Side-chain substitutions in a minibinder against GreA

The target is the transcription elongation factor GreA from the Microgenomates group, and the sequence used here may cover just one domain. The site combines strands, the loops around them and a short helical stretch, with hydrophobic side chains set among polar and charged ones.

Target sequence: MKKVQLTNEGLKKLEKELVELTDGKRAKAIQRLHNARAMGDLSENSEYSAAKEDLAFIEGRIQEIEELLKNVEVIQNNNQSNKITLGSRLTVEANKIQDNLQIVGEYEADPLNKKLSAKSPIGSALLGKKVGDIIEVAVPAGKIKYKILEIK

Starting minibinder, 94 residues: SPFMDAIAHLRRIIALIRKVNPKRASELAKMLDKVEKSGSVKELETFFFVMGILLAEEFAEIQKKLSGKGVDKIYEELDLAGEKLMQAVAEANQ

This is the structural model for those sequences.
Amino acid sequence: MKKVQLTNEGLKKLEKELVELTDGKRAKAIQRLHNARAMGDLSENSEYSAAKEDLAFIEGRIQEIEELLKNVEVIQNNNQSNKITLGSRLTVEANKIQDNLQIVGEYEADPLNKKLSAKSPIGSALLGKKVGDIIEVAVPAGKIKYKILEIK
Amino acid sequence: SPFMDAIAHLRRIIALIRKVNPKRASELAKMLDKVEKSGSVKELETFFFVMGILLAEEFAEIQKKLSGKGVDKIYEELDLAGEKLMQAVAEANQ
Repeated sequence: MKKVQLTNEGLKKLEKELVELTDGKRAKAIQRLHNARAMGDLSENSEYSAAKEDLAFIEGRIQEIEELLKNVEVIQNNNQSNKITLGSRLTVEANKIQDNLQIVGEYEADPLNKKLSAKSPIGSALLGKKVGDIIEVAVPAGKIKYKILEIK
Repeated sequence: SPFMDAIAHLRRIIALIRKVNPKRASELAKMLDKVEKSGSVKELETFFFVMGILLAEEFAEIQKKLSGKGVDKIYEELDLAGEKLMQAVAEANQ
């Protein structure tokens, strides 16, 4: 099984989700299933079917998170380097707009929240770069330039 | 207003993205609705930045599913949105 790279923040988020599922949601789903069984004919009981599906979803998610956590490699989110690494938070300028990005592991990627995978087009081009560098990312209409203004 | 003109250009981009990725387009539309309701030029800047990131990150998939004319239109509208955004920023600083 390949190691999954996560920032420290990403690991804590998965651990929190696991606790919420195991300590809260699973118990409630089991109770819902037990209550539905008490209602009579199970073959036609839509509440029993819904409760069973809900429990299956919760247990599937728990198993997925447990498997990820067995294979995790935590990358330090330390901004003491003068070059961009996994976990780096930075300010860039593109199209005359300045904004923040974070370079994250593949499973933490969320472009809508400016979290870019280190393996993505923009993320991979940023790795190893320093303040003042300009990267170019190819798009159909040409290239978009990202200038690195600050590594936090 | 330049603010609403920029919104209009960005909505045209979202319409094109909907042909490629309806779920992504719905997420972007919800985000842009909030920006429009707020009237915030700063929030519009953030949305424009995110749009540029998304288009660059997903350009291979966009290229596969849209005609070259459709792809050209996305970036034409992005350029126009940027021009109107800069006008809105300038007006907000007066």

All structures here are computational predictions, and every outcome comes from assessing the modelled interface rather than from measurement. Substitutions are always in the binder. Each variant is built on and compared with the running best, which at first is the starting design.

1. I53->W and F59->G both sit in binder helix 3, where I53 rests against target L101, L116 and I122, and F59 against target P140. The pair is predicted to render the binder far less potent than the running best. No reliable complex emerges. Tryptophan may be too bulky here, while glycine removes a ring and tends to destabilize helices.

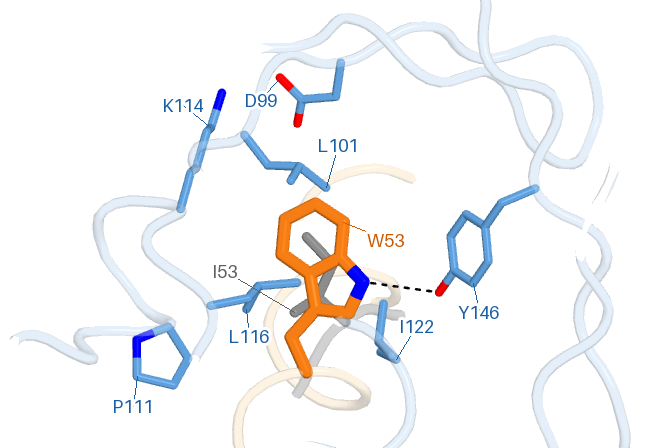
I53->W near target L101, L116 and I122, with the old side chain gray, the new one orange and target residues blue. Each close-up shows one of several predicted models, with close polar atoms joined by dashes; some don't hold up in repeat predictions, and the text doesn't count them.

2. F49->N replaces a helix 3 ring lying across target V92, I97, D99, L101 and K114, and L85->V shortens a helix 4 residue that only grazes target I97. Together they greatly weaken predicted binding. The binder cannot be placed with confidence, plausibly because a small polar amide cannot cover the surface that phenylalanine does.

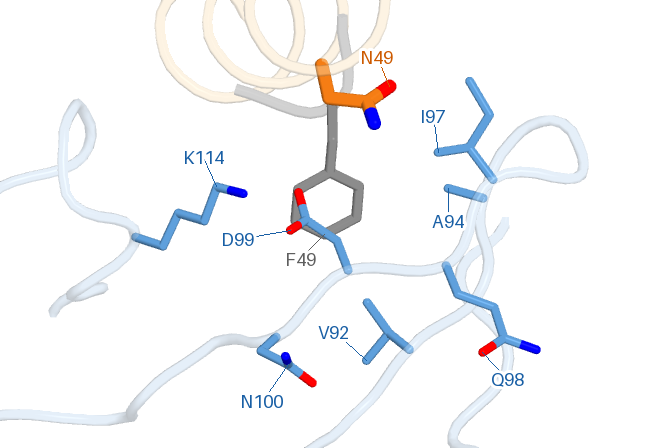
F49->N with target V92, I97, D99 and K114.

3. R24->A alters a helix 2 contact with target L112, and V71->M a helix 4 contact with target P140. The computed verdict is detrimental. M71 still meets the proline, but A24 hardly reaches the leucine, and binder M31 loses it too. Thinner coverage of target L112 is a reasonable explanation.

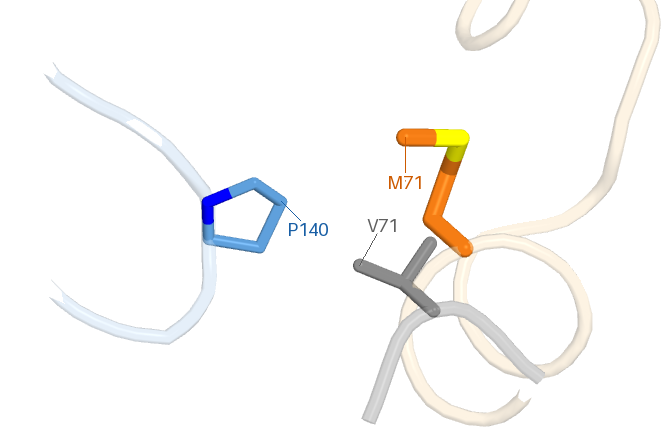
V71->M beside target P140.

4. V50->Q comes with Q63->M, both in helix 3. V50 touches target L112 and K114, while Q63 just brushes target P140. The modelled complex is likely much looser than with the running best. Q50 hydrogen-bonds to the target L112 backbone and keeps K114, and M63 has no stable partner. Binder F49 trades target L101 and K114 for A94 and Y146, suggesting that the new bond comes at the cost of disturbed packing.

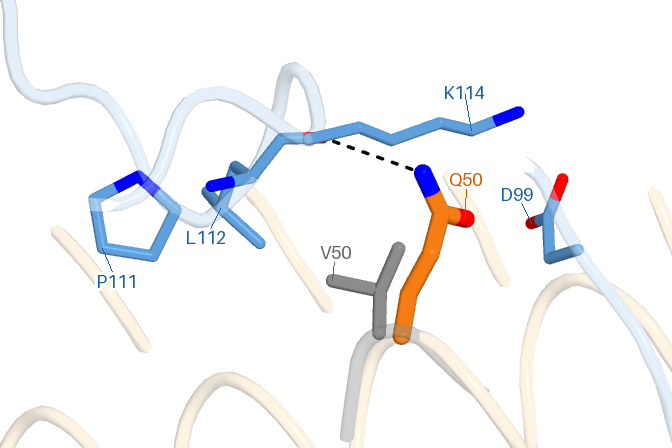
V50->Q with target P111, L112 and K114.

5. A56->L and E57->R change neighbors in helix 3. A56 touches target I122, while E57 lies against target L116 and I122 and hydrogen-bonds to S120 and the I122 backbone. The predicted outcome for target engagement is a large loss. There is no trustworthy pose to inspect, but arginine cannot accept hydrogen bonds as a carboxylate does, and leucine may add crowding.

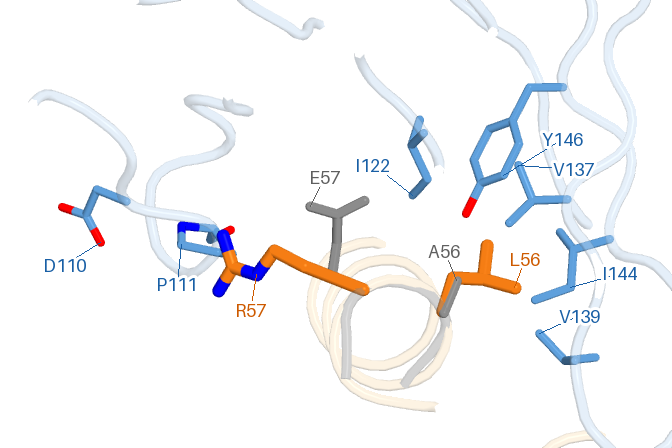
A56->L and E57->R laid onto the running best's pose, with target P111, I122, V137 and V139.

6. R24->Y and M31->W put aromatics at two helix 2 positions that contact target L112. By prediction, this may leave the binder less potent than the running best. Both rings only skim the leucine, perhaps because they cannot settle around it as the flexible originals do.

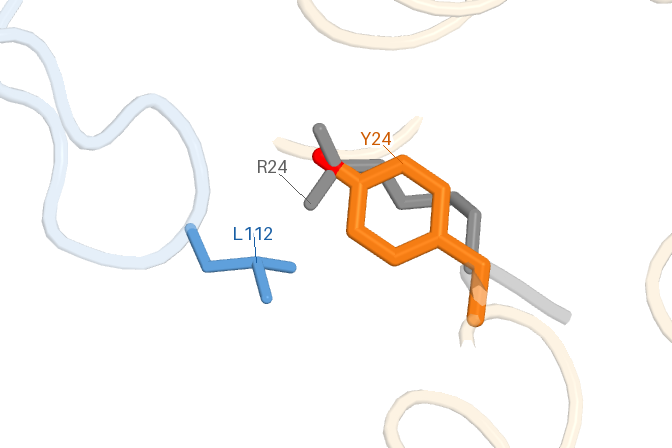
R24->Y beside target L112.

7. A56->M enlarges the residue facing target I122, and Y75->I replaces a helix 4 ring on target V139, P140 and A141. The pair sharply weakens computed binding. M56 adds target V137, V139 and I144, while I75 gives up V139 and binder V71 loses target P140. Methionine may prop the binder away from that loop despite its extra contacts, although the two effects cannot be separated.

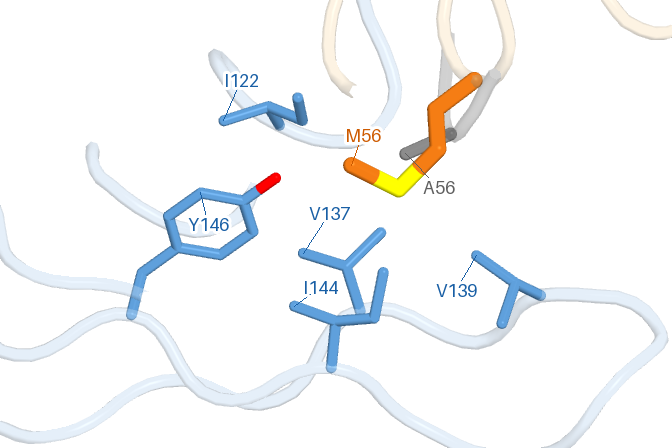
A56->M with target I122, V137, V139 and I144.

8. E57->D shortens the acid bonded to target S120 and the I122 backbone, and F59->E puts a charge in place of the ring on target P140. The modelled verdict is strongly detrimental. Yet D57 keeps both hydrogen bonds, exchanging target L116 for P121, and E59 still touches the proline. Binder F49 loses target K114, and binder T46 bonds to target D99. The shorter acid may pull the helix out of position, and glutamate is probably a poorer partner for proline.

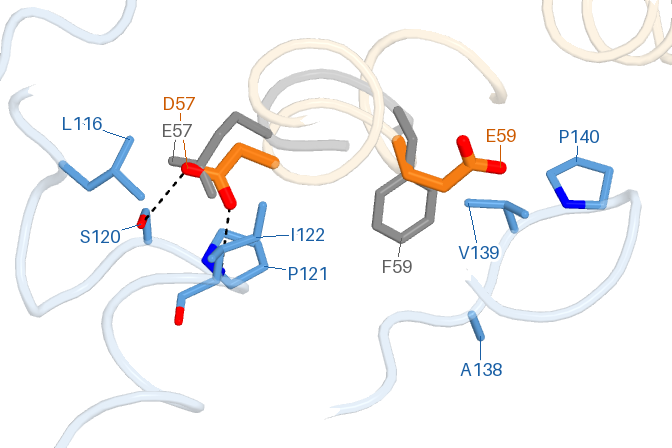
E57->D and F59->E with target S120, P121, I122 and P140.

9. F49->N is now paired with I53->V. F49 spans the target strands around V92, I97 and L101, and I53 meets target L101, L116 and I122. The complex is expected to be far looser than with the running best. No convincing arrangement is found, probably because both substitutions strip hydrophobic bulk from the same helix face.

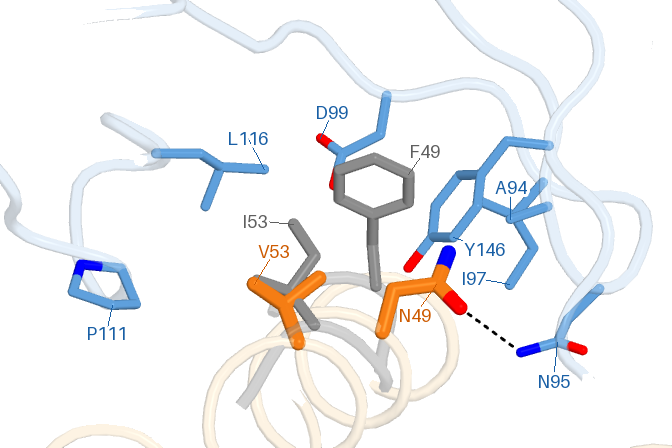
F49->N and I53->V with target I97, D99, P111 and L116.

10. F49->H and I53->M change the same two residues, which share contact with target L101. The computed outcome for engagement is a heavy loss. H49 hydrogen-bonds to target D99 and touches Y146, but leaves V92, I97, L101 and K114. M53 retains the isoleucine's partners, while binder F48, V50 and A56 shed contacts. Gains elsewhere, including a salt bridge from binder R24 to target D110, apparently cannot repay the lost packing.

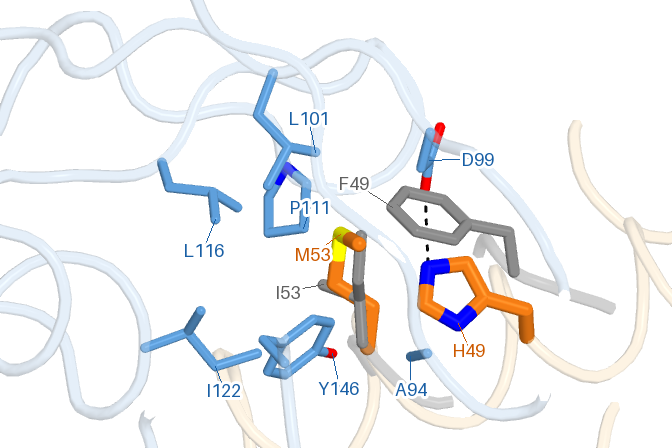
F49->H and I53->M with target D99, L101, I122 and Y146.

11. M31->I changes a contact with target L112, and V71->W enlarges the residue on target P140. The binder is predicted to be about as potent as the running best, which stays in place. I31 makes only glancing contact, and W71 remains on the proline. Both positions seem tolerant, unless their effects cancel, which hints that changing binder R24 is the larger problem in variants 3 and 6.

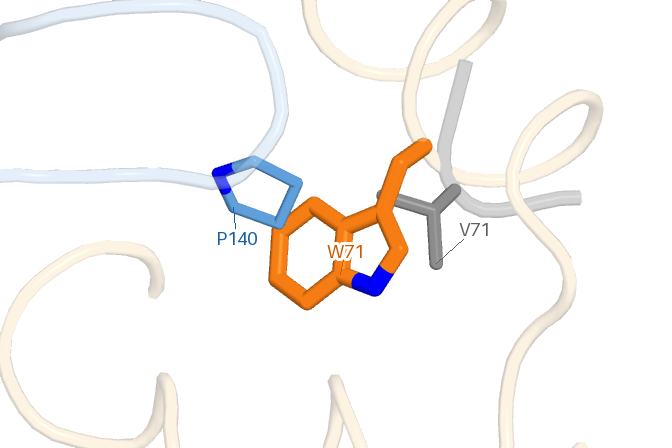
V71->W beside target P140.

12. F49->Y adds a hydroxyl to the ring near target V92 and L101, and E57->Y replaces the acid bonded to target S120. These substitutions severely weaken predicted binding. With no dependable pose, the reason is a guess: tyrosine at 57 probably cannot reproduce the carboxylate's bonds, and the hydroxyl at 49 may be awkward to bury.

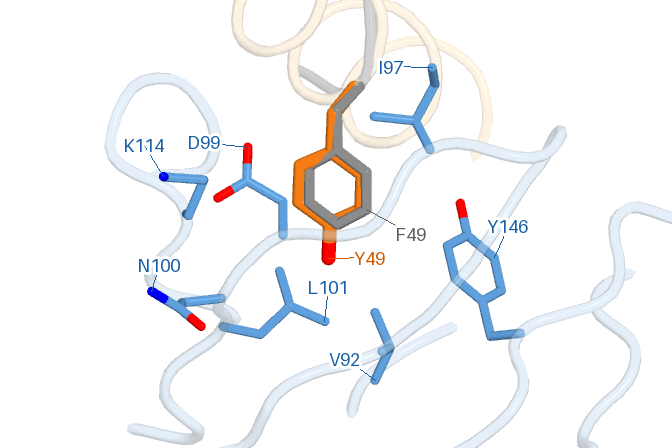
F49->Y laid onto the running best's pose, with target V92, I97, D99 and L101.

13. L28->F alters a helix 2 contact with target L112, and I53->V trims the side chain on target L101, L116 and I122. The predicted verdict is detrimental. F28 finds no lasting contact, and V53 no longer reaches L101. Binder R24 and E27 also come off target L112, and binder F49 off target I97. The ring may displace helix 2 while valine underfills its site.

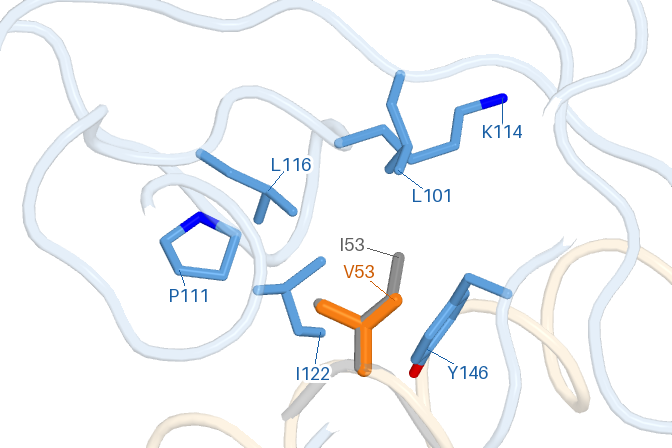
I53->V with target L101, L116 and I122.

14. F49->Y and E57->H again change the ring on the target strands and the acid at target S120 and I122. The computed complex is likely far looser than with the running best. Its geometry is too uncertain to read. Histidine is presumably a poor stand-in for glutamate, and since both Y49 variants also replace E57, the tyrosine's own effect is unknown.

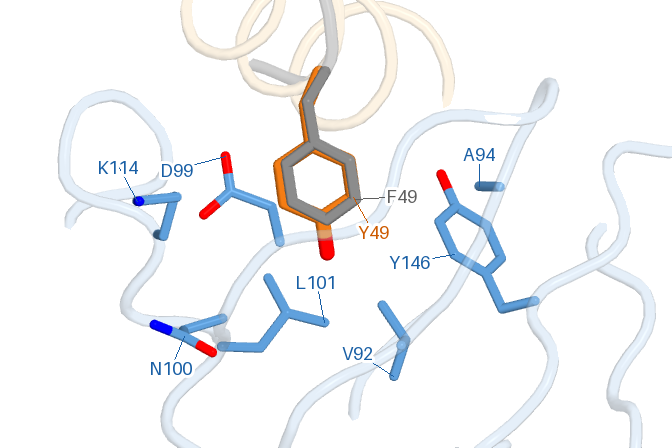
F49->Y laid onto the running best's pose, with target V92, A94, L101 and Y146.

15. E27->R reverses a helix 2 charge beside target L112, and L78->F enlarges a helix 4 residue with no consistent target contact. The predicted outcome for engagement is an improvement, and this variant becomes the running best. R27 keeps the leucine and forms a salt bridge with target D110, while F78 reaches target I144. Binder F49, L55 and A56 gain target A94, V139 and V137, respectively. Better charge matching and fuller hydrophobic packing could both contribute.

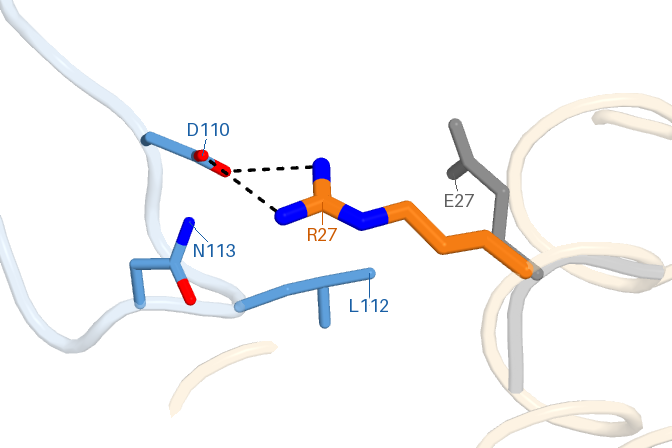
E27->R with target D110, L112 and N113.

16. With R27 and F78 carried forward, F49->M replaces the ring on target V92, A94, I97, D99, L101 and K114, and L54->I reshapes a helix 3 contact with target L112. The pair greatly weakens modelled binding. M49 holds only A94, I97 and D99. I54 adds target P111, but binder I53 loses target L101 and P111, and the R27 salt bridge disappears. Hydrophobicity at 49 may be insufficient without the ring's shape, and branching at 54 may disturb its neighbors.

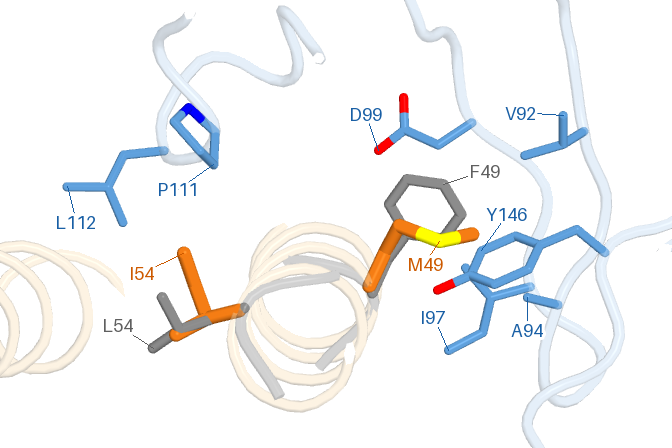
F49->M and L54->I with target A94, I97, P111 and L112.

17. Y75->A and M86->E both lie in helix 4. In the running best, Y75 touches target V139, A141 and G142, and M86 touches target K96. The pair is predicted to make the binder more potent, and both substitutions are kept. E86 forms a salt bridge with the lysine, and A75 sits against target P140 and A141. Binder I74 gains that proline as binder I62 loses it. Alanine may let the target loop approach more closely, though the charge pair could equally explain the gain.

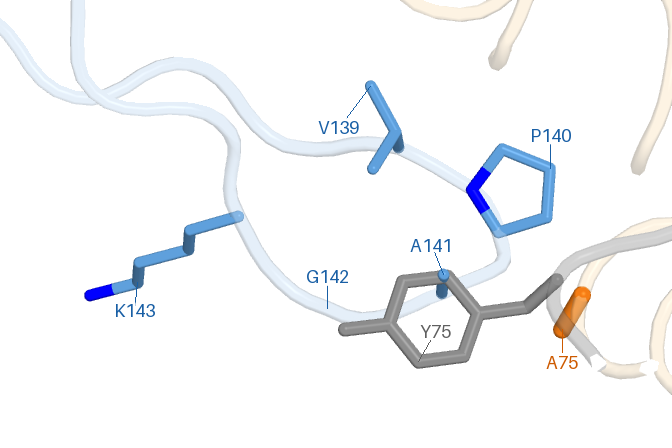
Y75->A with target V139, P140, A141 and G142.

18. F49->N and E57->F, made on this new running best, replace the ring on the target strands and the acid bonded to target S120 and I122. The computed verdict is highly detrimental, so neither is kept. No credible pose results, probably because a polar group now faces a largely hydrophobic patch and a nonpolar ring faces hydrogen-bond donors.

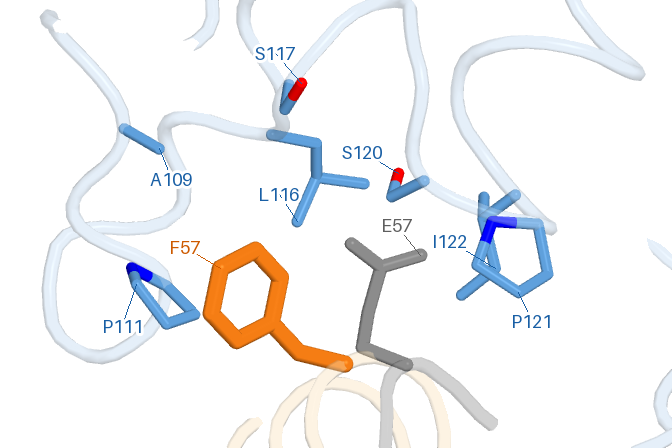
E57->F with target L116, S120, P121 and I122.

The best design overall is variant 17, which carries E27->R, Y75->A, L78->F and M86->E. It is predicted to bind far better than the start, and its interface is modelled with confidence.

Final sequence: SPFMDAIAHLRRIIALIRKVNPKRASRLAKMLDKVEKSGSVKELETFFFVMGILLAEEFAEIQKKLSGKGVDKIAEEFDLAGEKLEQAVAEANQ

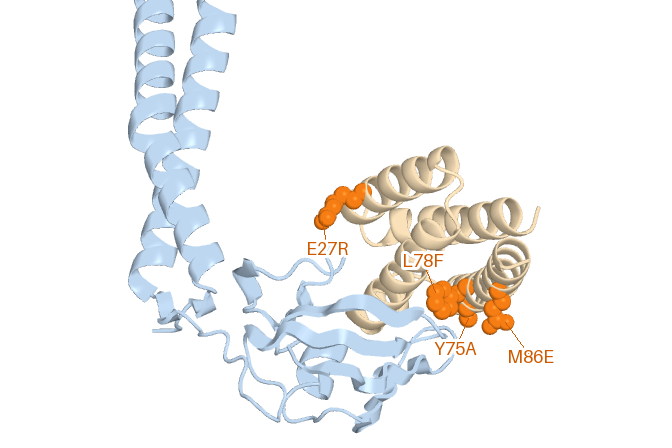
The whole final complex, with the target pale blue, the binder pale orange and side chains that differ from the start as orange spheres.

So what does this target want? Substitutions come in pairs throughout, so preferences at single positions are inferences. The predictions favor an interface centered on binder helix 3: phenylalanine at 49 across the target strands, aliphatic residues at 50, 53 and 54, a small side chain at 56, and glutamate at 57 to reach target S120 and the I122 backbone. Every variant that changes binder F49 or E57 fares far worse.

Around that center, the predictions favor arginines at binder 24 and 27, which in the final model both pair with target D110 and join binder L28 and M31 around target L112. They also favor binder F59 and a compact A75 at the target P140 loop, F78 against target I144, and an acid at 86 facing target K96. Binder positions 31 and 71 appear more forgiving of other hydrophobic residues.

The predictions argue against polar replacements at binder 49, 50 and 59, extra bulk at 28, 53 and 56, and shortening the side chains at 53 and 57. A new hydrogen bond or extra contact appears to be a poor trade when it unsettles the packing of helix 3.